User: The target is a phage tail assembly protein from Pseudomonadaceae. Its site spans helices and loops bearing both hydrophobic and charged side chains.

Target sequence: MTSDFLAGLGLSEAERGRIQDLGDSLRVTLLAPITYRHSKLEGERTLTELSLVKTLKGKHLKAMDQAGSGGIAQSLALVGALAGVPAQAMDELDARDMEVVLAVVEPFLPKPRRTGMS

Starting antibody Fv: VH: QVQLVQSGAEVKKPGSSVKVSCKASGYTFGFFSISWVRQAPGQGLEYLGIIKPRSGATNYNEKFKGRVTITADKSTSTAYMELSSLRSEDTAVYYCARLFWFMGMWGLPEIVWGQGTMVTVSS VL: DVVMTQSPLSLPVTLGQPASISCRSSQSLVNEFGKNLLYWFQQRPGQSPRRLIYEASNRYSGVPDRFSGSGSGTDFTLKISRVEAEDVGVYYCMQTIQLPLTFGQGTKLEIK

The predicted pose of the binder on its target:
Amino acid sequence: MTSDFLAGLGLSEAERGRIQDLGDSLRVTLLAPITYRHSKLEGERTLTELSLVKTLKGKHLKAMDQAGSGGIAQSLALVGALAGVPAQAMDELDARDMEVVLAVVEPFLPKPRRTGMS
Amino acid sequence: QVQLVQSGAEVKKPGSSVKVSCKASGYTFGFFSISWVRQAPGQGLEYLGIIKPRSGATNYNEKFKGRVTITADKSTSTAYMELSSLRSEDTAVYYCARLFWFMGMWGLPEIVWGQGTMVTVSS
Amino acid sequence: DVVMTQSPLSLPVTLGQPASISCRSSQSLVNEFGKNLLYWFQQRPGQSPRRLIYEASNRYSGVPDRFSGSGSGTDFTLKISRVEAEDVGVYYCMQTIQLPLTFGQGTKLEIK
């Protein structure tokens, strides 16, 4: 497991155990699986994990821009785009799982130069 | 319901230190950052610093020259701000504020302010 | 550091009349996603700041629609379409484009 980037993120042993580095993506096993209605034709779907691509592309930036105002809304849109998961499924994400997902995604995405955070 | 409840007012002598607490409730503590801001009597608002509770990462206003230390305890959902080497001009109301932070996006739709803590520095 | 300059610093207004407050930044507040990282707060005497406007033009939940924000880049405006007695207080702009977070000096709105 090449998880050096996970060090210093404040992850517990249990949280680290839910993260798999697949090379081009991270697989995060959810503490609380998501159940959502995909469409009236396909019924309900259950997600037990999110597979998040590590490479940020224009479509991911567009999804953030189109999500409206607010950092949480933009972050949910980004995570959904990275995972290939529709917005309605992201509305069902447990806040504890969102916290872990954002913590592990941030280090491999480009940062704005102006933040000043360590 | 989200709340930030700060510790009570303090009277301090010059040269001493003060540590103000900010207890968070109604949300997942590690999901948001906590910032500290102060306001001297009759004056505007001034940034002291910020912490990401999950990682412990901090940023401090350079004006304070290392006199400010901000910490967080996830087990009690509490952030702390300590200001050392107190001077009379440090007399102010000190606020904590909850901010969302991700990729340079400060999520201020989610901002919540504490009630403030008056710190009076006098001989 | 990003310098935030408000005008006017004192704003006496007749009840029912409009009010306008200007905030100017020393550098652009537009981030990599095209959002203006400029925020407005109201502070009534003896109270903590109350959130009004986020990202230059969006009202927080529960803020009356007589409050509106506009502007882009370095020049921003908060408007109150019809001032009510409860609007008395000090108004601050704040930027979050970079640390340290910085605020305007405040504009004291009072009824004349």
């Amino acid at each position: 497991m090449t998880s050096d980037f996970l060090a210093g993120l404040g992850l517990s042993e249990a949280e680290r155990g839910r993260i798999q580095d697949l090379g081009d993506s991270l697989r995060v096993t959810l503490l609380a699986p998501i159940t959502y209605r995909h469409s009236k034709l396909e019924g309900e779907r259950t997600l037990t994990e999110l597979s998040l691509v590590k490479t940020l592309k224009g479509k991911h930036l567009k999804a953030m821009d189109q999500a409206g105002s607010g950092g949480i809304a933009q972050s949910l849109a980004l995570v959904g785009a990275l995972a290939g998961v529709p917005a309605q499924a992201m509305d069902e994400l447990d806040a504890r799982d969102m916290e872990v997902v954002l913590a592990v995604v941030e280090p491999f995405l480009p940062k704005p130069r102006r933040t000043g955070m360590s | 319901q989200v709340q930030l409840v700060q510790s009570g007012a303090e009277v301090k002598k010059p040269g001493s230190s003060v540590k103000v607490s900010c207890k968070a409730s109604g949300y997942t503590f590690g999901f948001f950052s906590i910032s500290w801001v102060r306001q001297a009597p009759g004056q505007g608002l001034e940034y002291l610093g910020i912490i990401k509770p999950r990682s412990g990462a901090t940023n401090y206003n350079e004006k304070f020259k290392g006199r400010v230390t901000i910490t967080a305890d996830k087990s009690t959902s509490t952030a702390y701000m300590e200001l050392s080497s107190l001077r009379s001009e440090d007399t102010a109301v000190y606020y904590c504020a909850r901010l969302f932070w991700f990729m340079g996006m400060w999520g201020l739709p989610e901002i919540v302010w504490g009630q403030g803590t008056m710190v009076t520095v006098s001989s | 550091d990003v310098v935030m300059t408000q005008s006017p610093l004192s704003l006496p207004v007749t009840l029912g009349q409009p009010a306008s407050i200007s905030c100017r930044s020393s550098q652009s507040l537009v981030n990599e996603f095209g959002k203006n990282l400029l925020y407005w707060f109201q502070q009534r005497p003896g109270q903590s700041p109350r959130r009004l406007i986020y990202e230059a033009s969006n009202r927080y939940s529960g803020v009356p629609d007589r409050f509106s924000g506009s502007g882009s880049g370095t020049d921003f405006t908060l408007k109150i379409s019809r001032v009510e007695a409860e609007d008395v207080g000090v108004y601050y702009c704040m930027q979050t484009i970079q640390l340290p977070l910085t605020f305007g000096q405040g504009t004291k709105l009072e009824i004349k």

How should I read the comparisons?

Advisor: All structures and outcomes here are computed, with no binding measured. Numbering runs sequentially along each chain. Antibody residues are labelled heavy or light, and the rest are the target's.

User: The first step changes heavy K to M at position 52 and heavy F to K at position 102. What happens?

Advisor: Heavy K52 forms a salt bridge with E106 and touches M117, while heavy F102 rests against L78, L102, V105, E106 and L109. The pair is predicted to impair binding, so the start remains the current lead. No reliable pose emerges. Losing a charge pair or putting lysine among hydrophobic residues could each contribute.

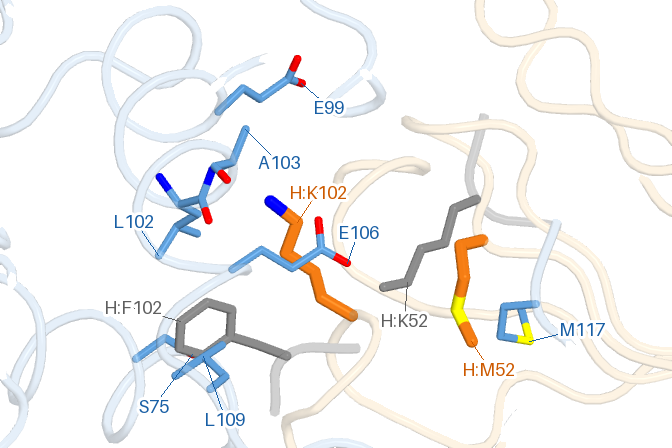
Heavy K to M at position 52 and F to K at position 102 near target E106 and L102, with old side chains gray, new ones orange and target residues blue. Each close-up shows one of several predicted models, with close polar atoms joined by dashes; the text goes by what most predictions agree on, which may be fewer bonds.

User: What about heavy R to Y at position 54?

Advisor: The arginine forms salt bridges with E15 and E99, touches L9 and hydrogen-bonds to the G10 backbone. Predicted affinity decreases, so arginine stays. The new pose is uncertain, but uncharged tyrosine probably suits this acidic patch less well.

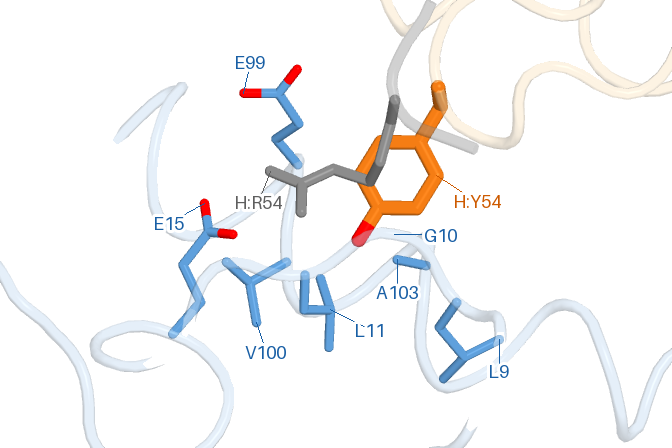
Heavy R to Y at position 54, with target G10, E15 and E99.

User: And heavy F to S at position 100?

Advisor: The ring lies against G71, I72, S75 and L102. The substitution is predicted to be neutral and is not kept. Serine makes no lasting contact, though gains elsewhere, including heavy M105 against P110 and P112, may compensate.

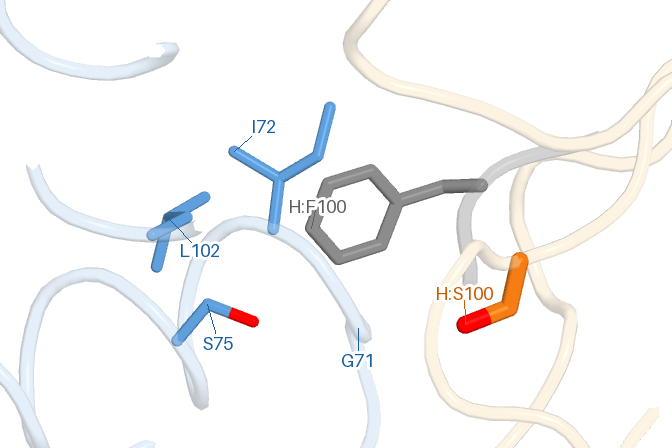
Heavy F to S at position 100, with target I72, S75 and L102.

User: What does heavy G to D at position 107 do?

Advisor: The glycine only grazes G71. This variant is predicted to bind more tightly and becomes the current lead. Aspartate meets G70, G71 and I72 and hydrogen-bonds to the I72 backbone. Its carboxylate plausibly suits the backbone amides exposed where a helix begins.

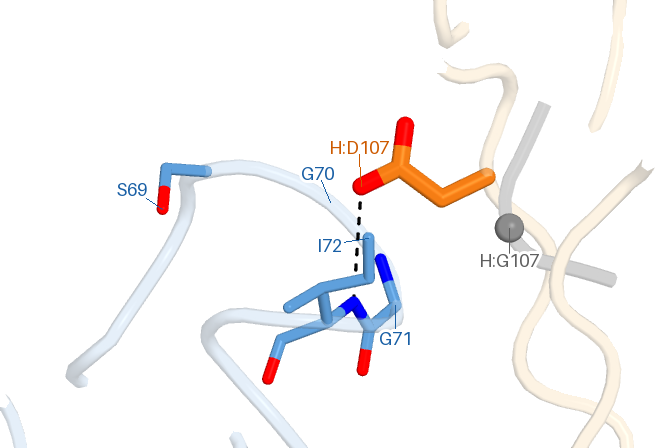
Heavy G to D at position 107, with target G70, G71 and I72.

User: How about heavy R to A at position 54 with heavy F to I at position 102?

Advisor: The arginine engages G10, E15 and E99, and the phenylalanine L102, E106 and L109. The pair comes out far behind in the prediction and is dropped. There is no dependable pose, so lost salt bridges and poorer packing are only likely causes, and their shares are unknown.

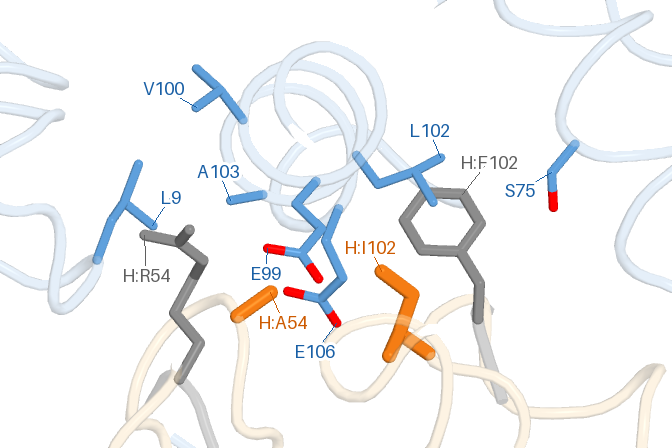
Heavy R to A at position 54 and F to I at position 102, with target E99, L102 and E106.

User: And heavy F to Y at position 102, alone?

Advisor: The phenylalanine again starts against L102, E106 and L109. Tyrosine is predicted to be deleterious and is set aside. It touches only L78, suggesting that the added hydroxyl fits poorly in the ring's largely hydrophobic seat.

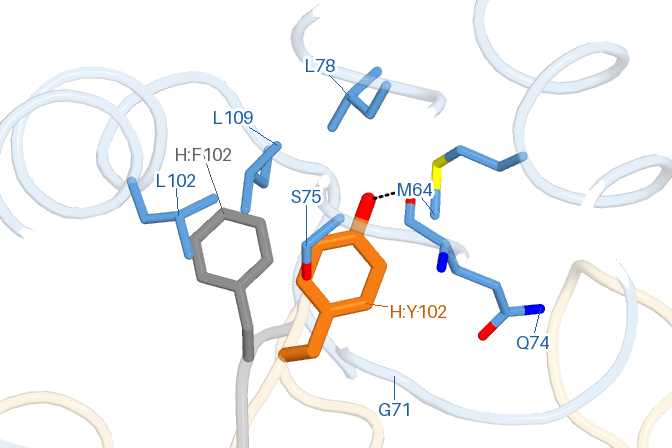
Heavy F to Y at position 102, with target L78, L102 and L109.

User: What follows from heavy F to L at position 31?

Advisor: This ring contacts I72, M98 and E99. Predicted affinity increases, and leucine is carried forward. It retains M98 and E99. A smaller hydrophobic group may fit more easily, though the contacts do not explain the gain.

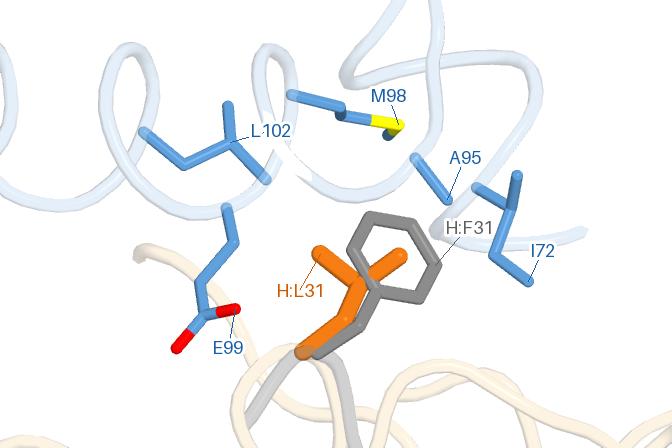
Heavy F to L at position 31, with target I72, M98 and E99.

User: How does heavy P to T at position 109 fare?

Advisor: In the current lead, the proline has no stable target contact. Threonine is predicted to be beneficial and is kept. It settles against G70, while heavy W101 gains a hydrogen bond to E106. Removing proline's constraint may let the loop adjust.

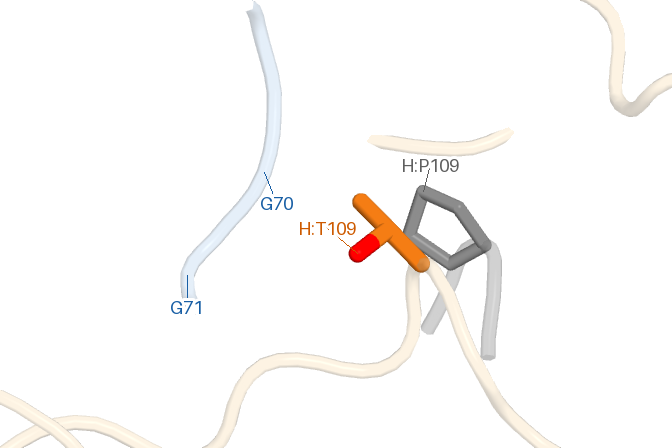
Heavy P to T at position 109, with target G70 and G71.

User: And heavy S to L at position 55?

Advisor: The serine just brushes G8. Predicted affinity is about unchanged, so serine stays. Leucine reaches G8, L9 and G10, but light L99 loses M117, perhaps offsetting that packing.

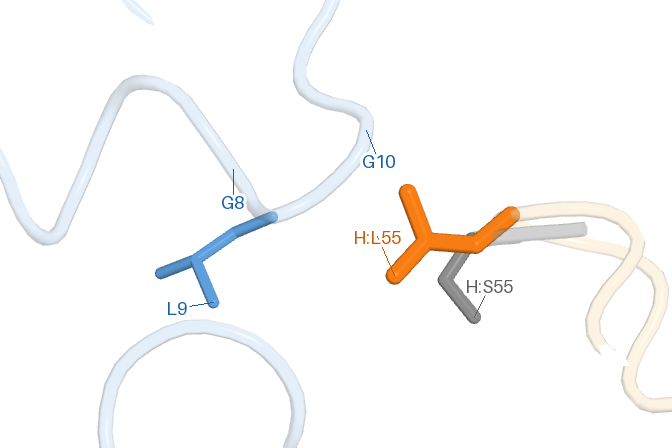
Heavy S to L at position 55, with target G8, L9 and G10.

User: What about light Q to A at position 27?

Advisor: The glutamine scarcely reaches R114. This step comes out level in the prediction and is not adopted. Alanine has no persistent contact, and there was probably little to lose.

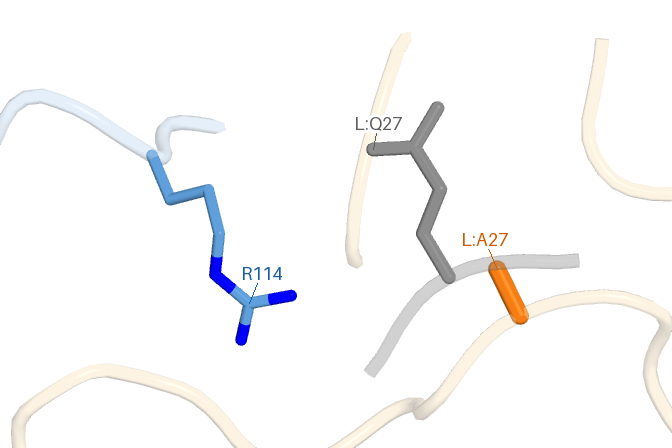
Light Q to A at position 27, with target R114.

User: What if heavy W to I at position 106 accompanies light E to M at position 32?

Advisor: The tryptophan leans on M117, and the glutamate skims P112 and R113. Together the substitutions are predicted to improve binding, and both join the current lead. Isoleucine holds no contact and methionine only grazes L61, but heavy F102 regains L102 and E106, lost when heavy T109 arrived. The benefit may be indirect, and neither substitution can be credited alone.

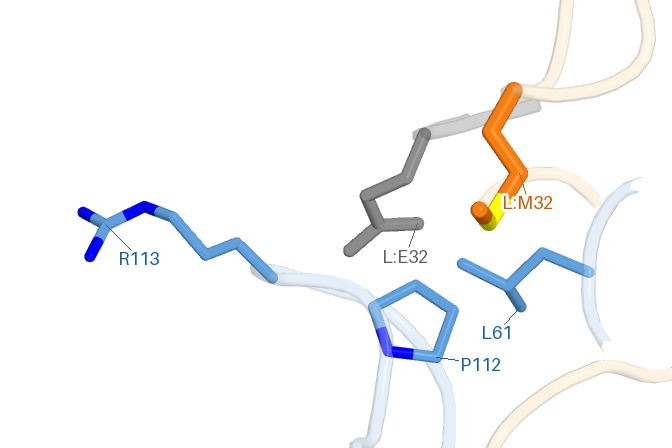
Light E to M at position 32, with target L61, P112 and R113.

User: And heavy M to E at position 103?

Advisor: The methionine contacts M64, L109 and P110, and its backbone hydrogen-bonds to E106. The variant is predicted to bind more weakly and is dropped. Glutamate keeps that bond and L109 but loses M64 and P110, and its negative charge probably repels nearby E106.

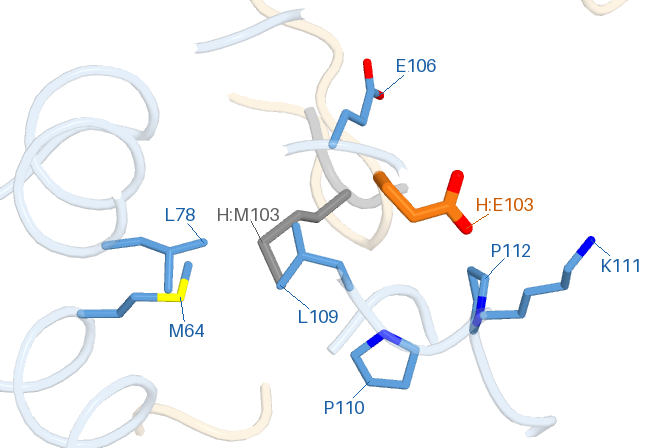
Heavy M to E at position 103, with target M64, E106 and L109.

User: What does heavy G to A at position 30 change?

Advisor: The glycine lightly touches E99. Alanine is predicted to be neutral, so glycine remains. Alanine sits against E99 while heavy K74 loses its salt bridge there, possibly an even trade.

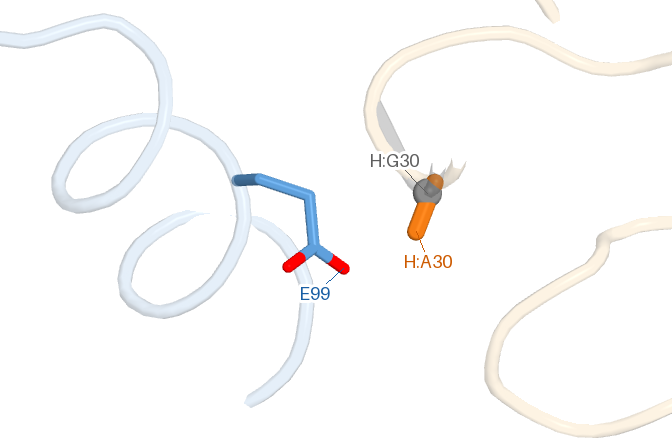
Heavy G to A at position 30, with target E99.

User: How about heavy K to S at position 52 with heavy G to E at position 104?

Advisor: The lysine pairs with E106, and the glycine backbone hydrogen-bonds to T115. Predicted affinity decreases sharply, and neither is kept. Serine holds no contact, glutamate meets P112, and the pose shifts, with heavy R54 losing its G10 hydrogen bond and pairing with E106. The missing positive charge, a bulkier loop or both may be responsible.

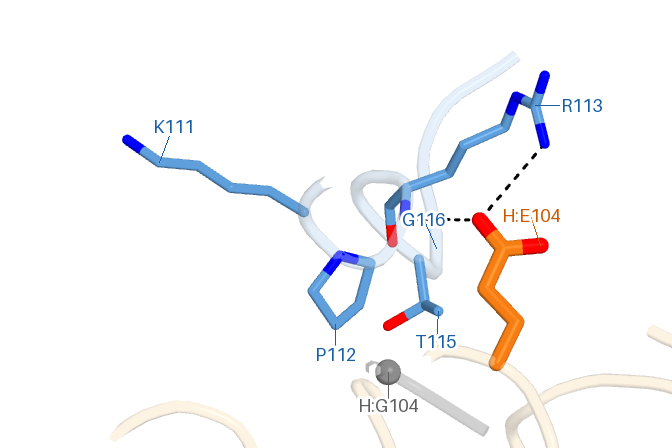
Heavy G to E at position 104, with target P112 and T115.

User: And heavy W to S at position 101?

Advisor: The tryptophan touches M117. The prediction is essentially a tie, leaving the current lead in place. Serine still meets M117, now joined by heavy I50 and heavy K52, so the large ring seems dispensable.

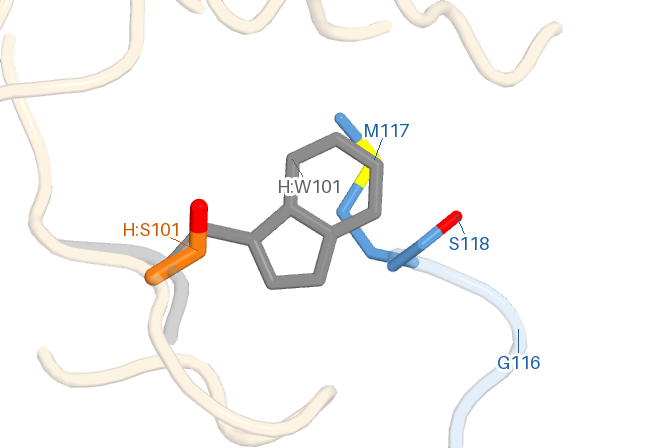
Heavy W to S at position 101, with target M117.

User: What happens with heavy F to N at position 100?

Advisor: The ring covers G71, I72, S75 and L102. Asparagine is predicted to impair binding and is not kept. It retains only G71. Lost packing may matter, but serine comes out neutral in an earlier design, so the cost seems to depend on the replacement or the surrounding loop.

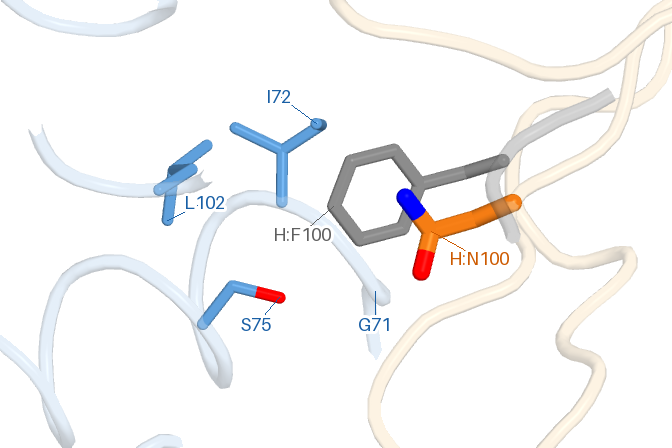
Heavy F to N at position 100, with target G71, I72 and L102.

User: Which design is best overall?

Advisor: It carries heavy L31, heavy I106, heavy D107, heavy T109 and light M32. It is predicted to bind far more tightly than the start, with a confidently modelled interface.

Its sequence: VH: QVQLVQSGAEVKKPGSSVKVSCKASGYTFGLFSISWVRQAPGQGLEYLGIIKPRSGATNYNEKFKGRVTITADKSTSTAYMELSSLRSEDTAVYYCARLFWFMGMIDLTEIVWGQGTMVTVSS VL: DVVMTQSPLSLPVTLGQPASISCRSSQSLVNMFGKNLLYWFQQRPGQSPRRLIYEASNRYSGVPDRFSGSGSGTDFTLKISRVEAEDVGVYYCMQTIQLPLTFGQGTKLEIK

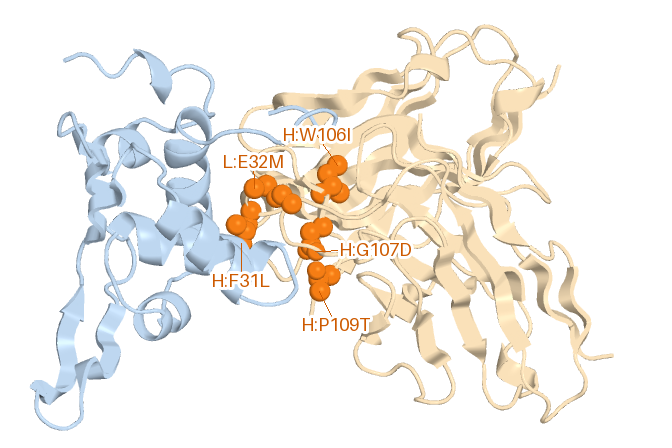
The whole final complex, target pale blue and binder pale orange, with side chains that differ from the start as orange spheres.

User: What does this target want from a binder?

Advisor: The predictions favor positive charges facing its glutamates: heavy R54 at E15 and E99, and probably heavy K52 at E106, although that lysine is never changed alone. They favor hydrophobic packing from phenylalanine at heavy 102, methionine at heavy 103, leucine at heavy 31 and, less consistently, phenylalanine at heavy 100. Around G70 to I72, they prefer small polar side chains, with heavy D107 bonding to the backbone and heavy T109 alongside.

They disfavor removing the arginine, placing a negative charge beside E106 or adding a hydroxyl to heavy F102. Extra packing at heavy 30 or heavy 55 brings no clear predicted gain.